The site posed a mixed chemical problem: a binder had to cover an exposed phenylalanine and valine while also satisfying the arginines on either side of them. Those positively charged side chains invite acidic partners, but a charged group pays for leaving water unless it is well paired. The target was a YokE-like PH domain-containing protein from unclassified Chloroflexota, possibly just one domain of it.

Target sequence: MNPLSDAALTALGPVLDPAERVAMVAPAVGCTLVLTDRQLLLVRDGVGYRPRSGVQSWIVDRSVSMRLGPVRRTTGQLTIKGQGHTASVFLTQAHIPDVDALVAEVRSRIYRKD

Starting binder, a helical minibinder of 86 residues: MSEATKILIDALEWLVEQAENEDDEEISEEFKSLLKDPKKGKESLIKKILRKAKKLRKKVSKYDSNESNQMIDLLNALIKQLEKEQ

Predicted starting complex, target first:
Amino acid sequence: MNPLSDAALTALGPVLDPAERVAMVAPAVGCTLVLTDRQLLLVRDGVGYRPRSGVQSWIVDRSVSMRLGPVRRTTGQLTIKGQGHTASVFLTQAHIPDVDALVAEVRSRIYRKD
Amino acid sequence: MSEATKILIDALEWLVEQAENEDDEEISEEFKSLLKDPKKGKESLIKKILRKAKKLRKKVSKYDSNESNQMIDLLNALIKQLEKEQ
Repeated sequence: MNPLSDAALTALGPVLDPAERVAMVAPAVGCTLVLTDRQLLLVRDGVGYRPRSGVQSWIVDRSVSMRLGPVRRTTGQLTIKGQGHTASVFLTQAHIPDVDALVAEVRSRIYRKD
Repeated sequence: MSEATKILIDALEWLVEQAENEDDEEISEEFKSLLKDPKKGKESLIKKILRKAKKLRKKVSKYDSNESNQMIDLLNALIKQLEKEQ
């Protein structure tokens, strides 16, 4: 189980519909990936050290791609592209299982017809 | 210095190498300062890296790019880890 911090829950409130439900949570280095029933969100820590909000979001559809790059030494990098923006995050080995599961679910939804 | 801290430093090094390939020398020079051994004094390695990581975070925080956001992620995680080790 991967609970969201109070800061992350506060950051998510403005971007979620009232009935929207969190399906999966995957921690990463300095941030958290959140998959809801319709959105993929990246909630970055330390918003006070950034010029803009630390939340990026994508509607889960065919315009979104996710790529887990090669592991260099002990870290990997996940890149999310689509809808006019890109985000990259670092993963340790401990992060990989949850992130792999989240990526697989996103890809399953994208390839599934309405 | 813990293995978790070494992992974060290695990830920062990797990101800085990518920035040098994109001609961002200002951040590369600040990162190299993070890793230099002190010439003298009694400051512990953990305290030195913590102080310099906070300085680099402040410098990077004015940018709003994919790369700067990744660097802030790594720096925040590194600072948090180092504060636990103090």

Every structure and outcome here reflects how a prediction model saw the interface, and none was measured at the bench.

At the start, the binder's helix 1 lay against the target's Phe90 and its Arg72 to Thr74 loop. Helix 4 crossed the target's strands, reaching from Phe90 to Arg44 and the loop residue Arg50. Helix 3 and the loop after it met the target's Tyr49, Pro51 and Arg52. Each trial edited the incumbent, meaning the best binder so far.

Trial 1 combined Asn66Asp and Asp73Asn in helix 4. Asn66 had rested on the target's Ala87 and Ser88, hydrogen bonding to the latter, while Asp73 had formed salt bridges with target Arg44 and Arg50. As for this pair, the binder ended up with far worse predicted binding. No reliable pose emerged. Neutralizing a carboxylate held between two arginines was a plausible cause, though the edits were not separated.

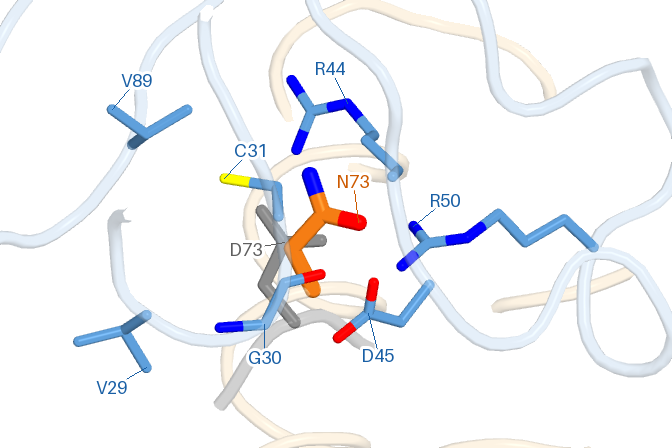
Asp73Asn near target Arg44 and Arg50, with the old side chain gray, the new one orange and the target's residues blue. Each close-up shows one of several predicted models, with close polar atoms joined by dashes; only those that persist from model to model count as bonds in the text.

Trial 2 made Glu13Lys in helix 1 and Asn66Lys in helix 4. Glu13 had paired with the target's Arg73, and Asn66 with the target's Ser88. Relative to the incumbent, the two lysines made the modelled interaction far weaker. The binder could not be placed with confidence, perhaps because both edits brought positive charge toward an arginine-rich surface.

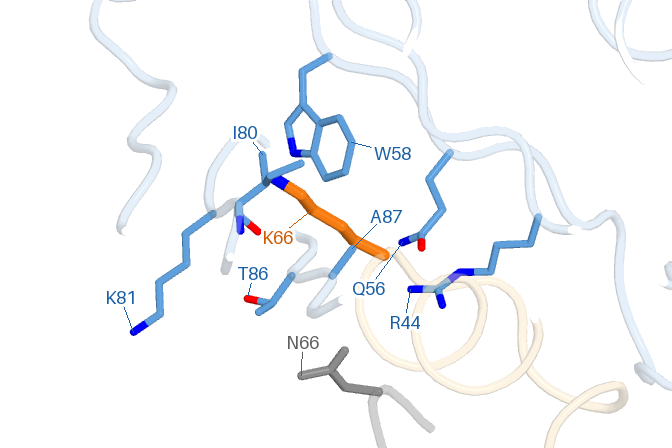
Asn66Lys with target Arg44, Gln56, Thr86 and Ala87.

Trial 3 paired Trp14Tyr in helix 1 with Ala77Leu in helix 4. Trp14 had lain against target Arg72 and Phe90, whereas Ala77 only grazed target Val29 and Gly30. Honestly, this mutant looked like a large step backward in the prediction. Its docking was uncertain. Tyrosine may have covered too little of the indole's footprint, or leucine may have crowded a close approach.

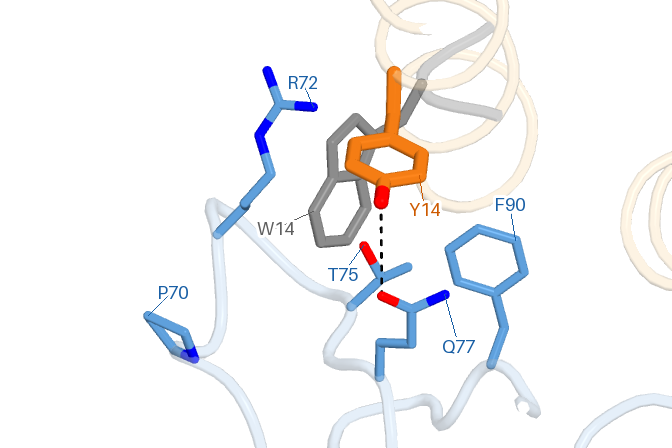
Trp14Tyr with target Arg72, Gln77 and Phe90.

Trial 4 was Asp73Glu alone, lengthening the helix 4 acid that had bridged target Arg44 and Arg50 and sat against target Gly30. With Asp73Glu in place, predicted binding fell sharply, and no dependable complex formed. Since the charge was unchanged, the result suggested that reach mattered: one extra methylene could carry the carboxylate out of register with the arginines.

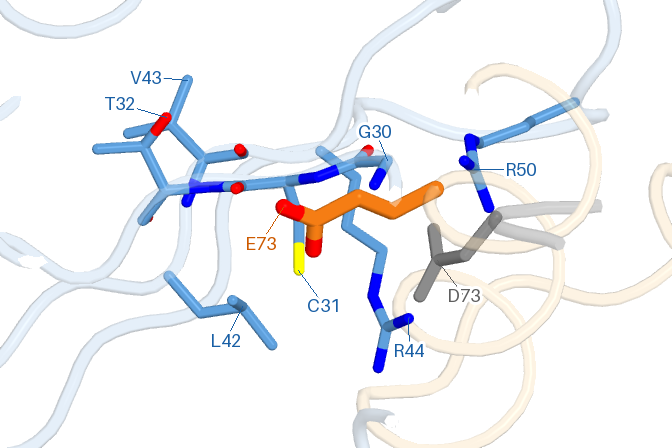
Asp73Glu with target Gly30, Arg44 and Arg50.

Trial 5 introduced Asn69Lys in helix 4, where the asparagine had leaned on target Arg44 and hydrogen bonded to target Arg50. As for Asn69Lys, the binder was predicted to bind far worse. It found no convincing position. A long cation was probably unwelcome where a neutral amide had fitted beside two arginines.

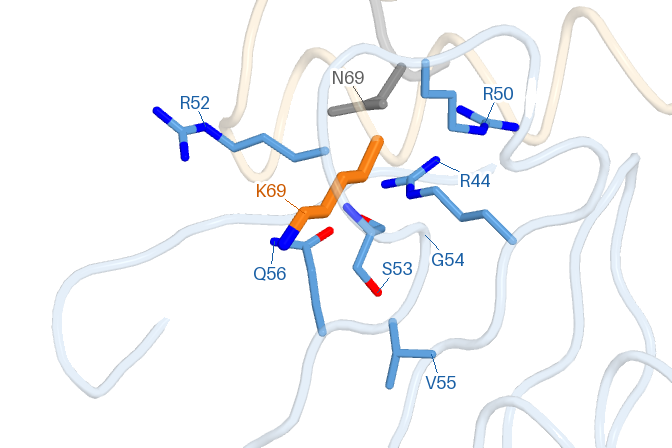
Asn69Lys with target Arg44, Arg50 and Arg52.

Trial 6 made Ile7Ser and Asp10Trp in helix 1. Ile7 had touched the target's Thr74, and Asp10 had formed a salt bridge with the target's Arg73. Relative to the incumbent, these edits left the computed interaction much weaker. The pose was unresolved, so lost nonpolar contact, lost charge pairing and the bulk of tryptophan all remained possible causes.

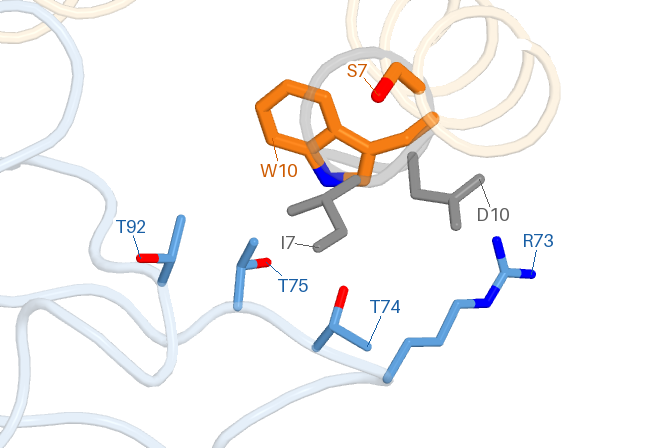
Ile7Ser and Asp10Trp with target Arg73, Thr74, Thr75 and Thr92.

Trial 7 joined Ile7Val, again at the contact with target Thr74, to Gln70Pro. In helix 4, Gln70 had hydrogen bonded to target Gln77 and lain across target Ser88 and Phe90. The modelled mutant looked like a major step backward, with no trustworthy arrangement of the chains. Proline was the likelier culprit, since it lacks both the side-chain amide and the backbone NH that sustains a helix, but valine was not tested alone.

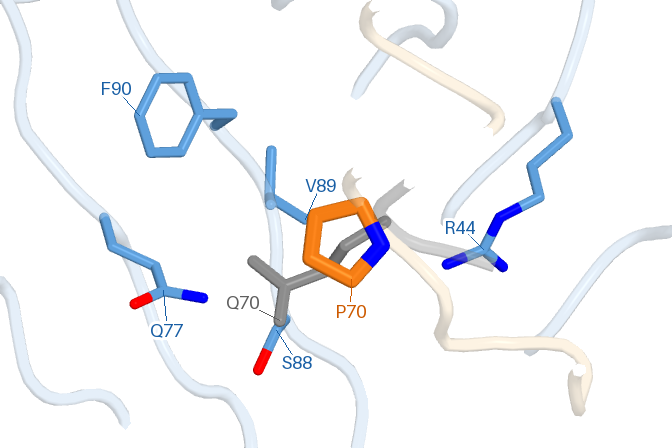
Gln70Pro with target Gln77, Ser88 and Phe90.

Trial 8 was Leu74Met, at a helix 4 position that had covered the target's Val29 and Phe90. With methionine in place, predicted binding fell. Met74 still touched both residues, so the contacts alone did not explain the loss. A flexible, unbranched chain may have fitted the patch less snugly than leucine.

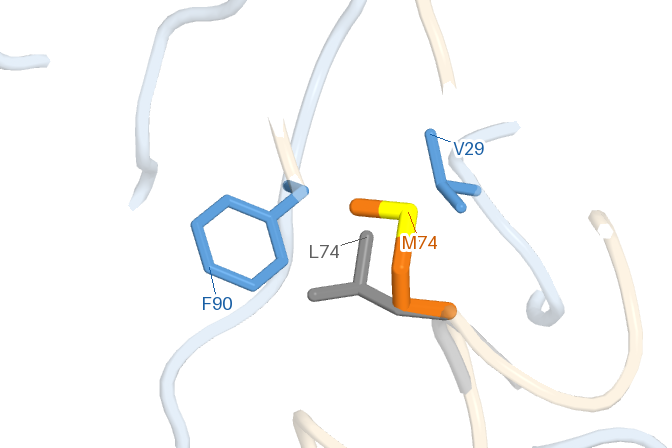
Leu74Met with target Val29 and Phe90.

Trial 9 made Gln70Glu, exchanging the amide that had bonded to target Gln77 for an acid of nearly the same shape. As for this edit, expected binding ended up far worse, and the binder had no settled placement. Glutamate cannot donate a side-chain hydrogen bond, and its charge was probably costly to shield from water against target Phe90.

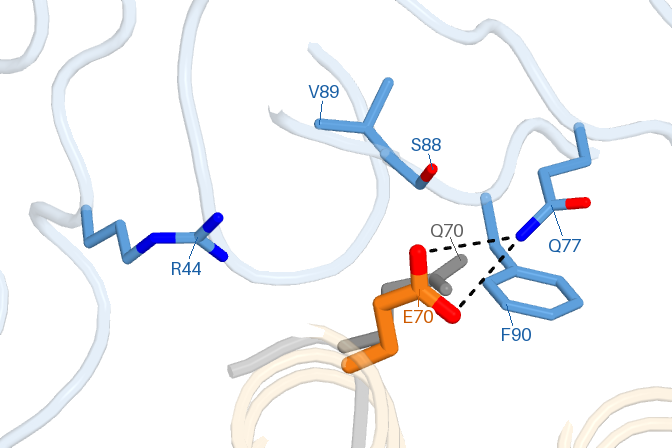
Gln70Glu with target Gln77, Ser88 and Phe90.

Trial 10 placed Asp64Val in the loop before helix 4. Asp64 had contacted target Pro51 and Arg52, forming a salt bridge with the arginine. Relative to the incumbent, Asp64Val made the predicted interaction stronger. Val64 only brushed target Pro51, while binder Ile72 gained contact with target Tyr49. An exposed salt bridge may have been worth little here, and valine may have let the loop settle differently, though the contacts offered no firm explanation. Asp64Val was carried forward in the new incumbent.

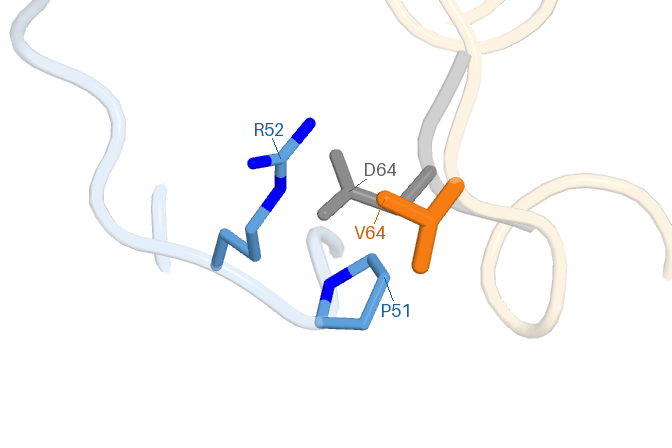
Asp64Val with target Pro51 and Arg52.

Trial 11 made Leu74Phe, replacing a leucine that in this incumbent had rested on target Phe90. Honestly, the mutant looked like a large step backward in modelled binding. No credible pose was found. The rigid ring was probably too bulky, and together with the methionine result it suggested that this position needed a particular shape as well as hydrophobicity.

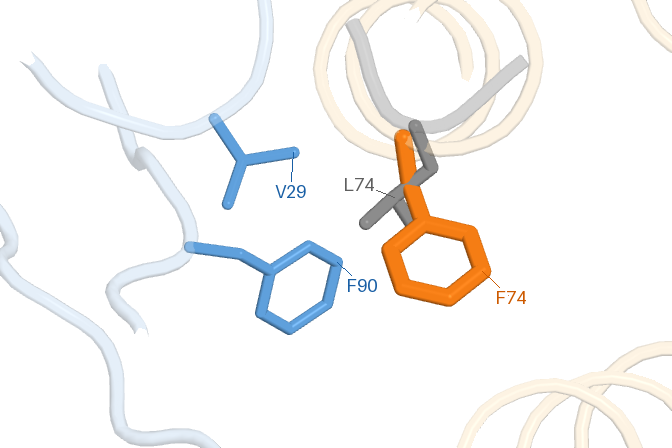
Leu74Phe with target Val29 and Phe90.

Trial 12 combined Ser61Phe in helix 3 with Ile72Tyr in helix 4. Ser61 had no persistent target contact in the incumbent, and Ile72 had touched target Tyr49. With both aromatics in place, predicted binding fell steeply. Both rings met Tyr49, and Tyr72 hydrogen bonded to its backbone, but the binder shifted. Its Ile7 moved from target Thr74 to Thr92, and its Asn66 lost target Ala87 and the bond to the Ser88 backbone. Accommodating the rings seemed to have pulled the binder out of a better position.

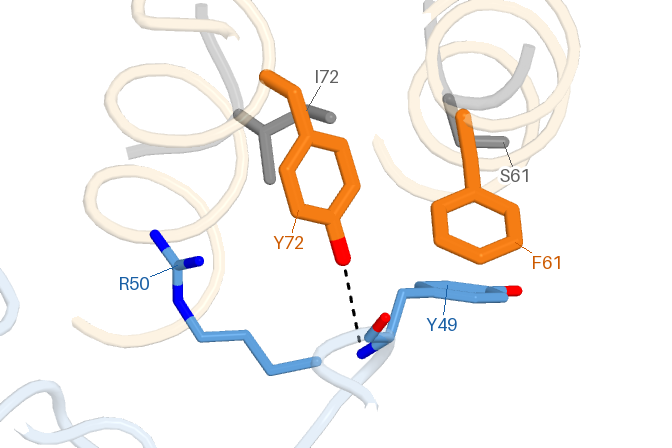
Ser61Phe and Ile72Tyr with target Tyr49 and Arg50.

Trial 13 was Ala11Leu, enlarging a helix 1 residue that had sat against target Phe90. As for Ala11Leu, the binder ended up with worse computed binding. Leu11 reached target Thr75 as well as Phe90, and binder Asn66 gained packing against target Ser88. However, binder Ile7, Trp14 and Ile72 lost their respective contacts with target Thr74, Gln77 and Tyr49. The larger side chain probably acted as a wedge.

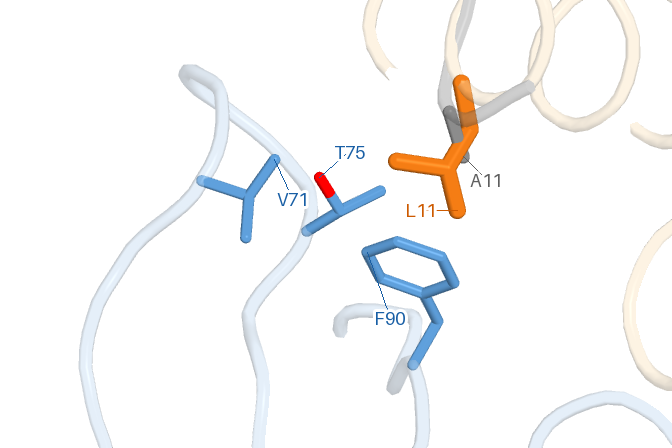
Ala11Leu with target Val71, Thr75 and Phe90.

Trial 14 made Ser61Gly and Asn76Gly, in helices 3 and 4. Ser61 had lacked a stable partner, and Asn76 had only skimmed target Gly46 and Tyr49. Relative to the incumbent, the glycines made the predicted interaction far weaker, leaving the pose undetermined. With so little direct contact at stake, glycine's tendency to loosen helices was a reasonable explanation.

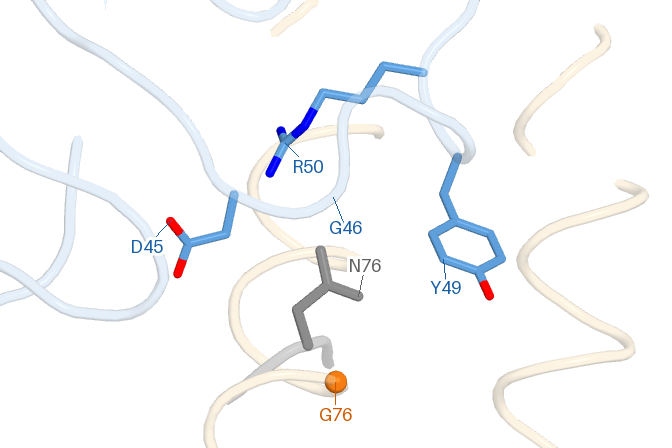
Asn76Gly with target Asp45, Gly46 and Tyr49.

Trial 15 paired Asn66Asp with Ala77Gly, both in helix 4. Asn66 had touched target Ala87 and hydrogen bonded to target Ser88, while Ala77 had lightly met target Val29 and Gly30. In the prediction, this mutant looked like a long step backward. The pose shifted, Asp66 held no lasting contact, and binder Gln70 lost target Gln77 and Phe90. Gly77 remained at the fringe, where it may have destabilized the helix, although neither edit was isolated.

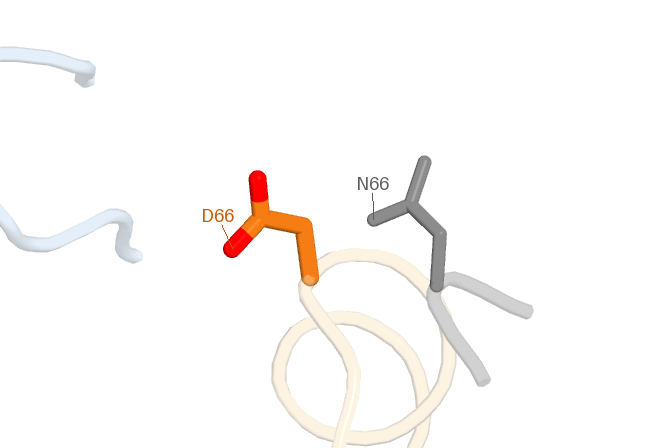
Close-up of Asn66Asp, with no target residue near enough to draw.

Trial 16 made Asn69Lys and Gln70Phe. Asn69 had rested on target Arg44, and Gln70 had bonded to target Gln77 while covering Ser88 and Phe90. With these edits in place, expected binding dropped greatly, and the chains had no clear docking. Lysine had already fared badly alone in the starting design, and phenylalanine presumably added bulk while removing a hydrogen bond.

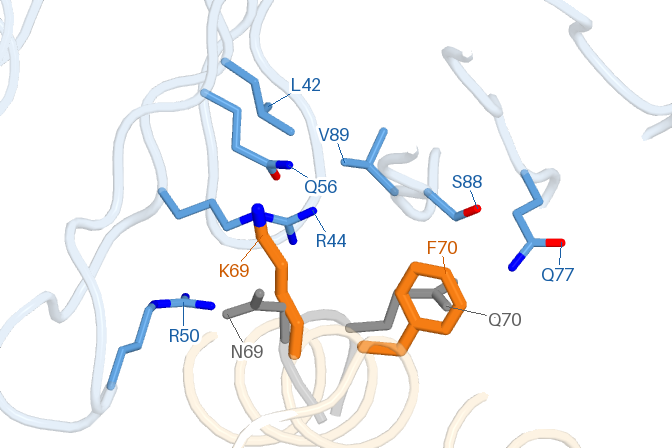
Asn69Lys and Gln70Phe with target Arg44, Arg50, Gln77 and Ser88.

Trial 17 combined Pro38Ala in helix 2 with Asn66Asp. Pro38 had made no regular contact with the target, and Asn66 had engaged target Ala87 and Ser88. As for this pair, the binder ended up with better predicted binding. Asp66 kept the Ala87 contact and the hydrogen bonds to Ser88, and added a salt bridge to target Arg44. Binder Asp73 also gained packing against that arginine, while Ile72 lost target Tyr49. Ala38 stayed out of the interface.

The new charge pair was an attractive explanation, but alanine might also have steadied helix 2, so neither edit could take sole credit. Asn66Asp had fared badly alongside Asp73Asn and alongside Ala77Gly, suggesting that any benefit depended on the rest of helix 4. Pro38Ala and Asn66Asp both joined Asp64Val in the incumbent.

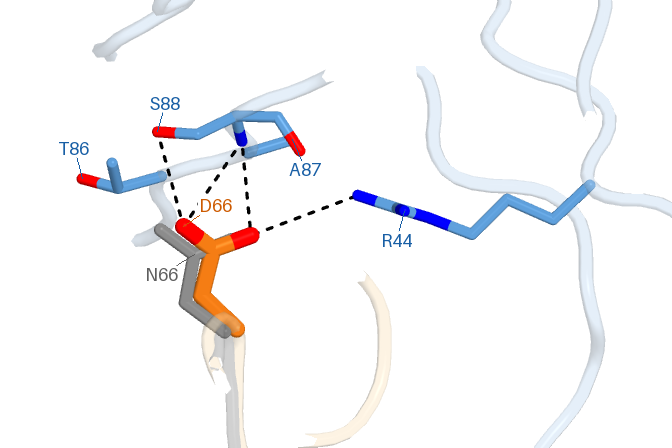
Asn66Asp with target Arg44, Thr86, Ala87 and Ser88.

Trial 18 was Asp23Gly, at a binder loop position with no consistent target contact. Relative to the incumbent, it made the modelled interaction far weaker. Gly23 likewise found no partner, yet binder Asp10 lost its salt bridge to target Arg73, Arg57 its hydrogen bond to target Tyr49, and Val64 its contact with target Pro51. The backbone of binder Tyr63 gained a bond to target Arg50. The effect appeared indirect, perhaps through a more flexible loop.

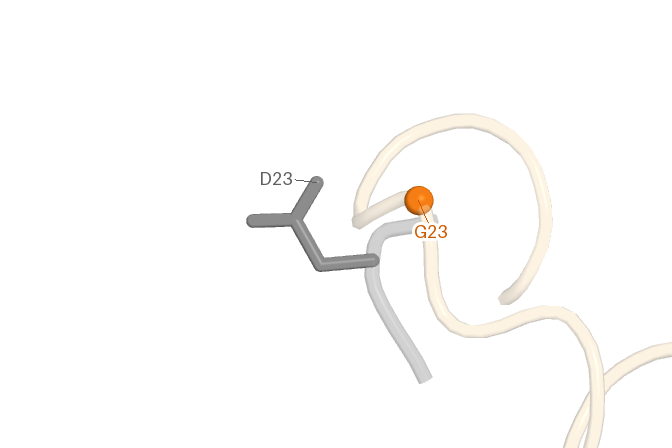
Close-up of Asp23Gly, with no target residue near enough to draw.

Trial 19 made Thr5Lys in helix 1, where threonine had not steadily touched the target. With Thr5Lys in place, predicted binding fell a long way. Lys5 made no stable contact either. Binder Asp10 picked up target Thr74 and Thr75, and Asp66 reached target Thr86, but Ile7 and Ala11 lost their packing on Thr74 and Thr75, and Arg57 lost its bond to target Tyr49. These exchanges did not clearly explain so large a loss.

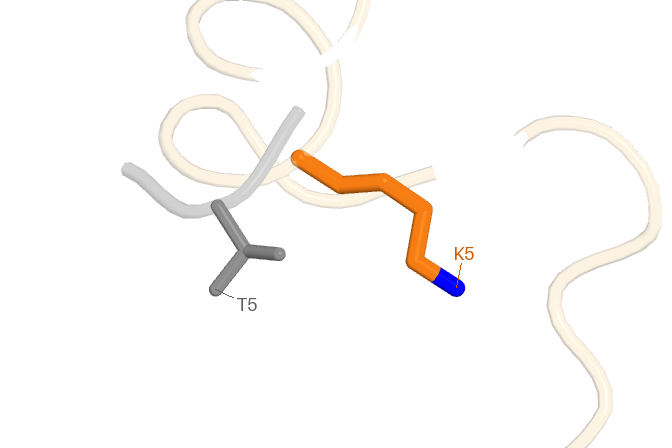
Close-up of Thr5Lys, with no target residue near enough to draw.

The best design overall came from trial 17 and carried Pro38Ala, Asp64Val and Asn66Asp. It was predicted to bind far better than the start, and its interface was modelled with confidence.

Final sequence: MSEATKILIDALEWLVEQAENEDDEEISEEFKSLLKDAKKGKESLIKKILRKAKKLRKKVSKYVSDESNQMIDLLNALIKQLEKEQ

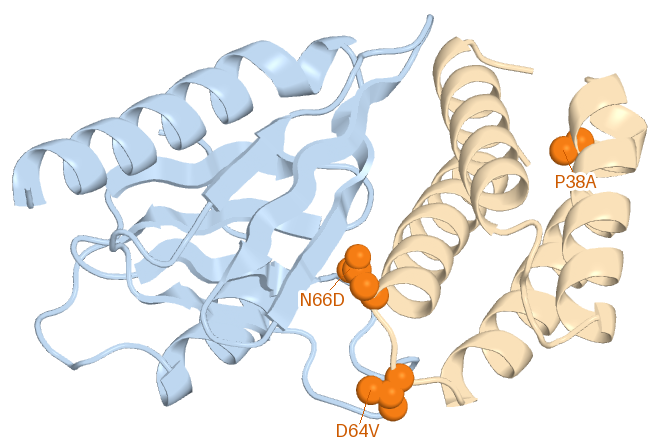
The whole final complex, with the target pale blue, the binder pale orange, and the Ala38, Val64 and Asp66 side chains as orange spheres.

For this target, the predictions favored precisely placed acids around a closely fitted nonpolar core. On the binder's helix 4, that meant a short Asp73 between target Arg44 and Arg50, and Asp66, adopted together with Ala38, joining target Arg44 and Ser88. Neutral amides suited binder positions 69 and 70, which hydrogen bonded to target Arg50 and Gln77, respectively. Target Phe90 was best covered by the binder's small Ala11, broad Trp14, Leu15 and Leu74. Toward the rim, binder Asp10 and Glu17 paired with target Arg73 and Arg72, Ile7 met target Thr74, and Arg57 held target Tyr49. Valine was preferred to aspartate at binder position 64, resting against target Pro51 and Arg52 in the final model.

The predictions disfavored lysine near the target's arginines, a longer acid at binder position 73, a charge at 70, leucine at 11, and methionine or phenylalanine at 74. Variants that put glycine or proline into the contacting helices, or a pair of aromatics beside target Tyr49, also fared badly, although those edits came in pairs. Even binder Thr5 and Asp23, outside the interface, were better kept than changed to lysine and glycine.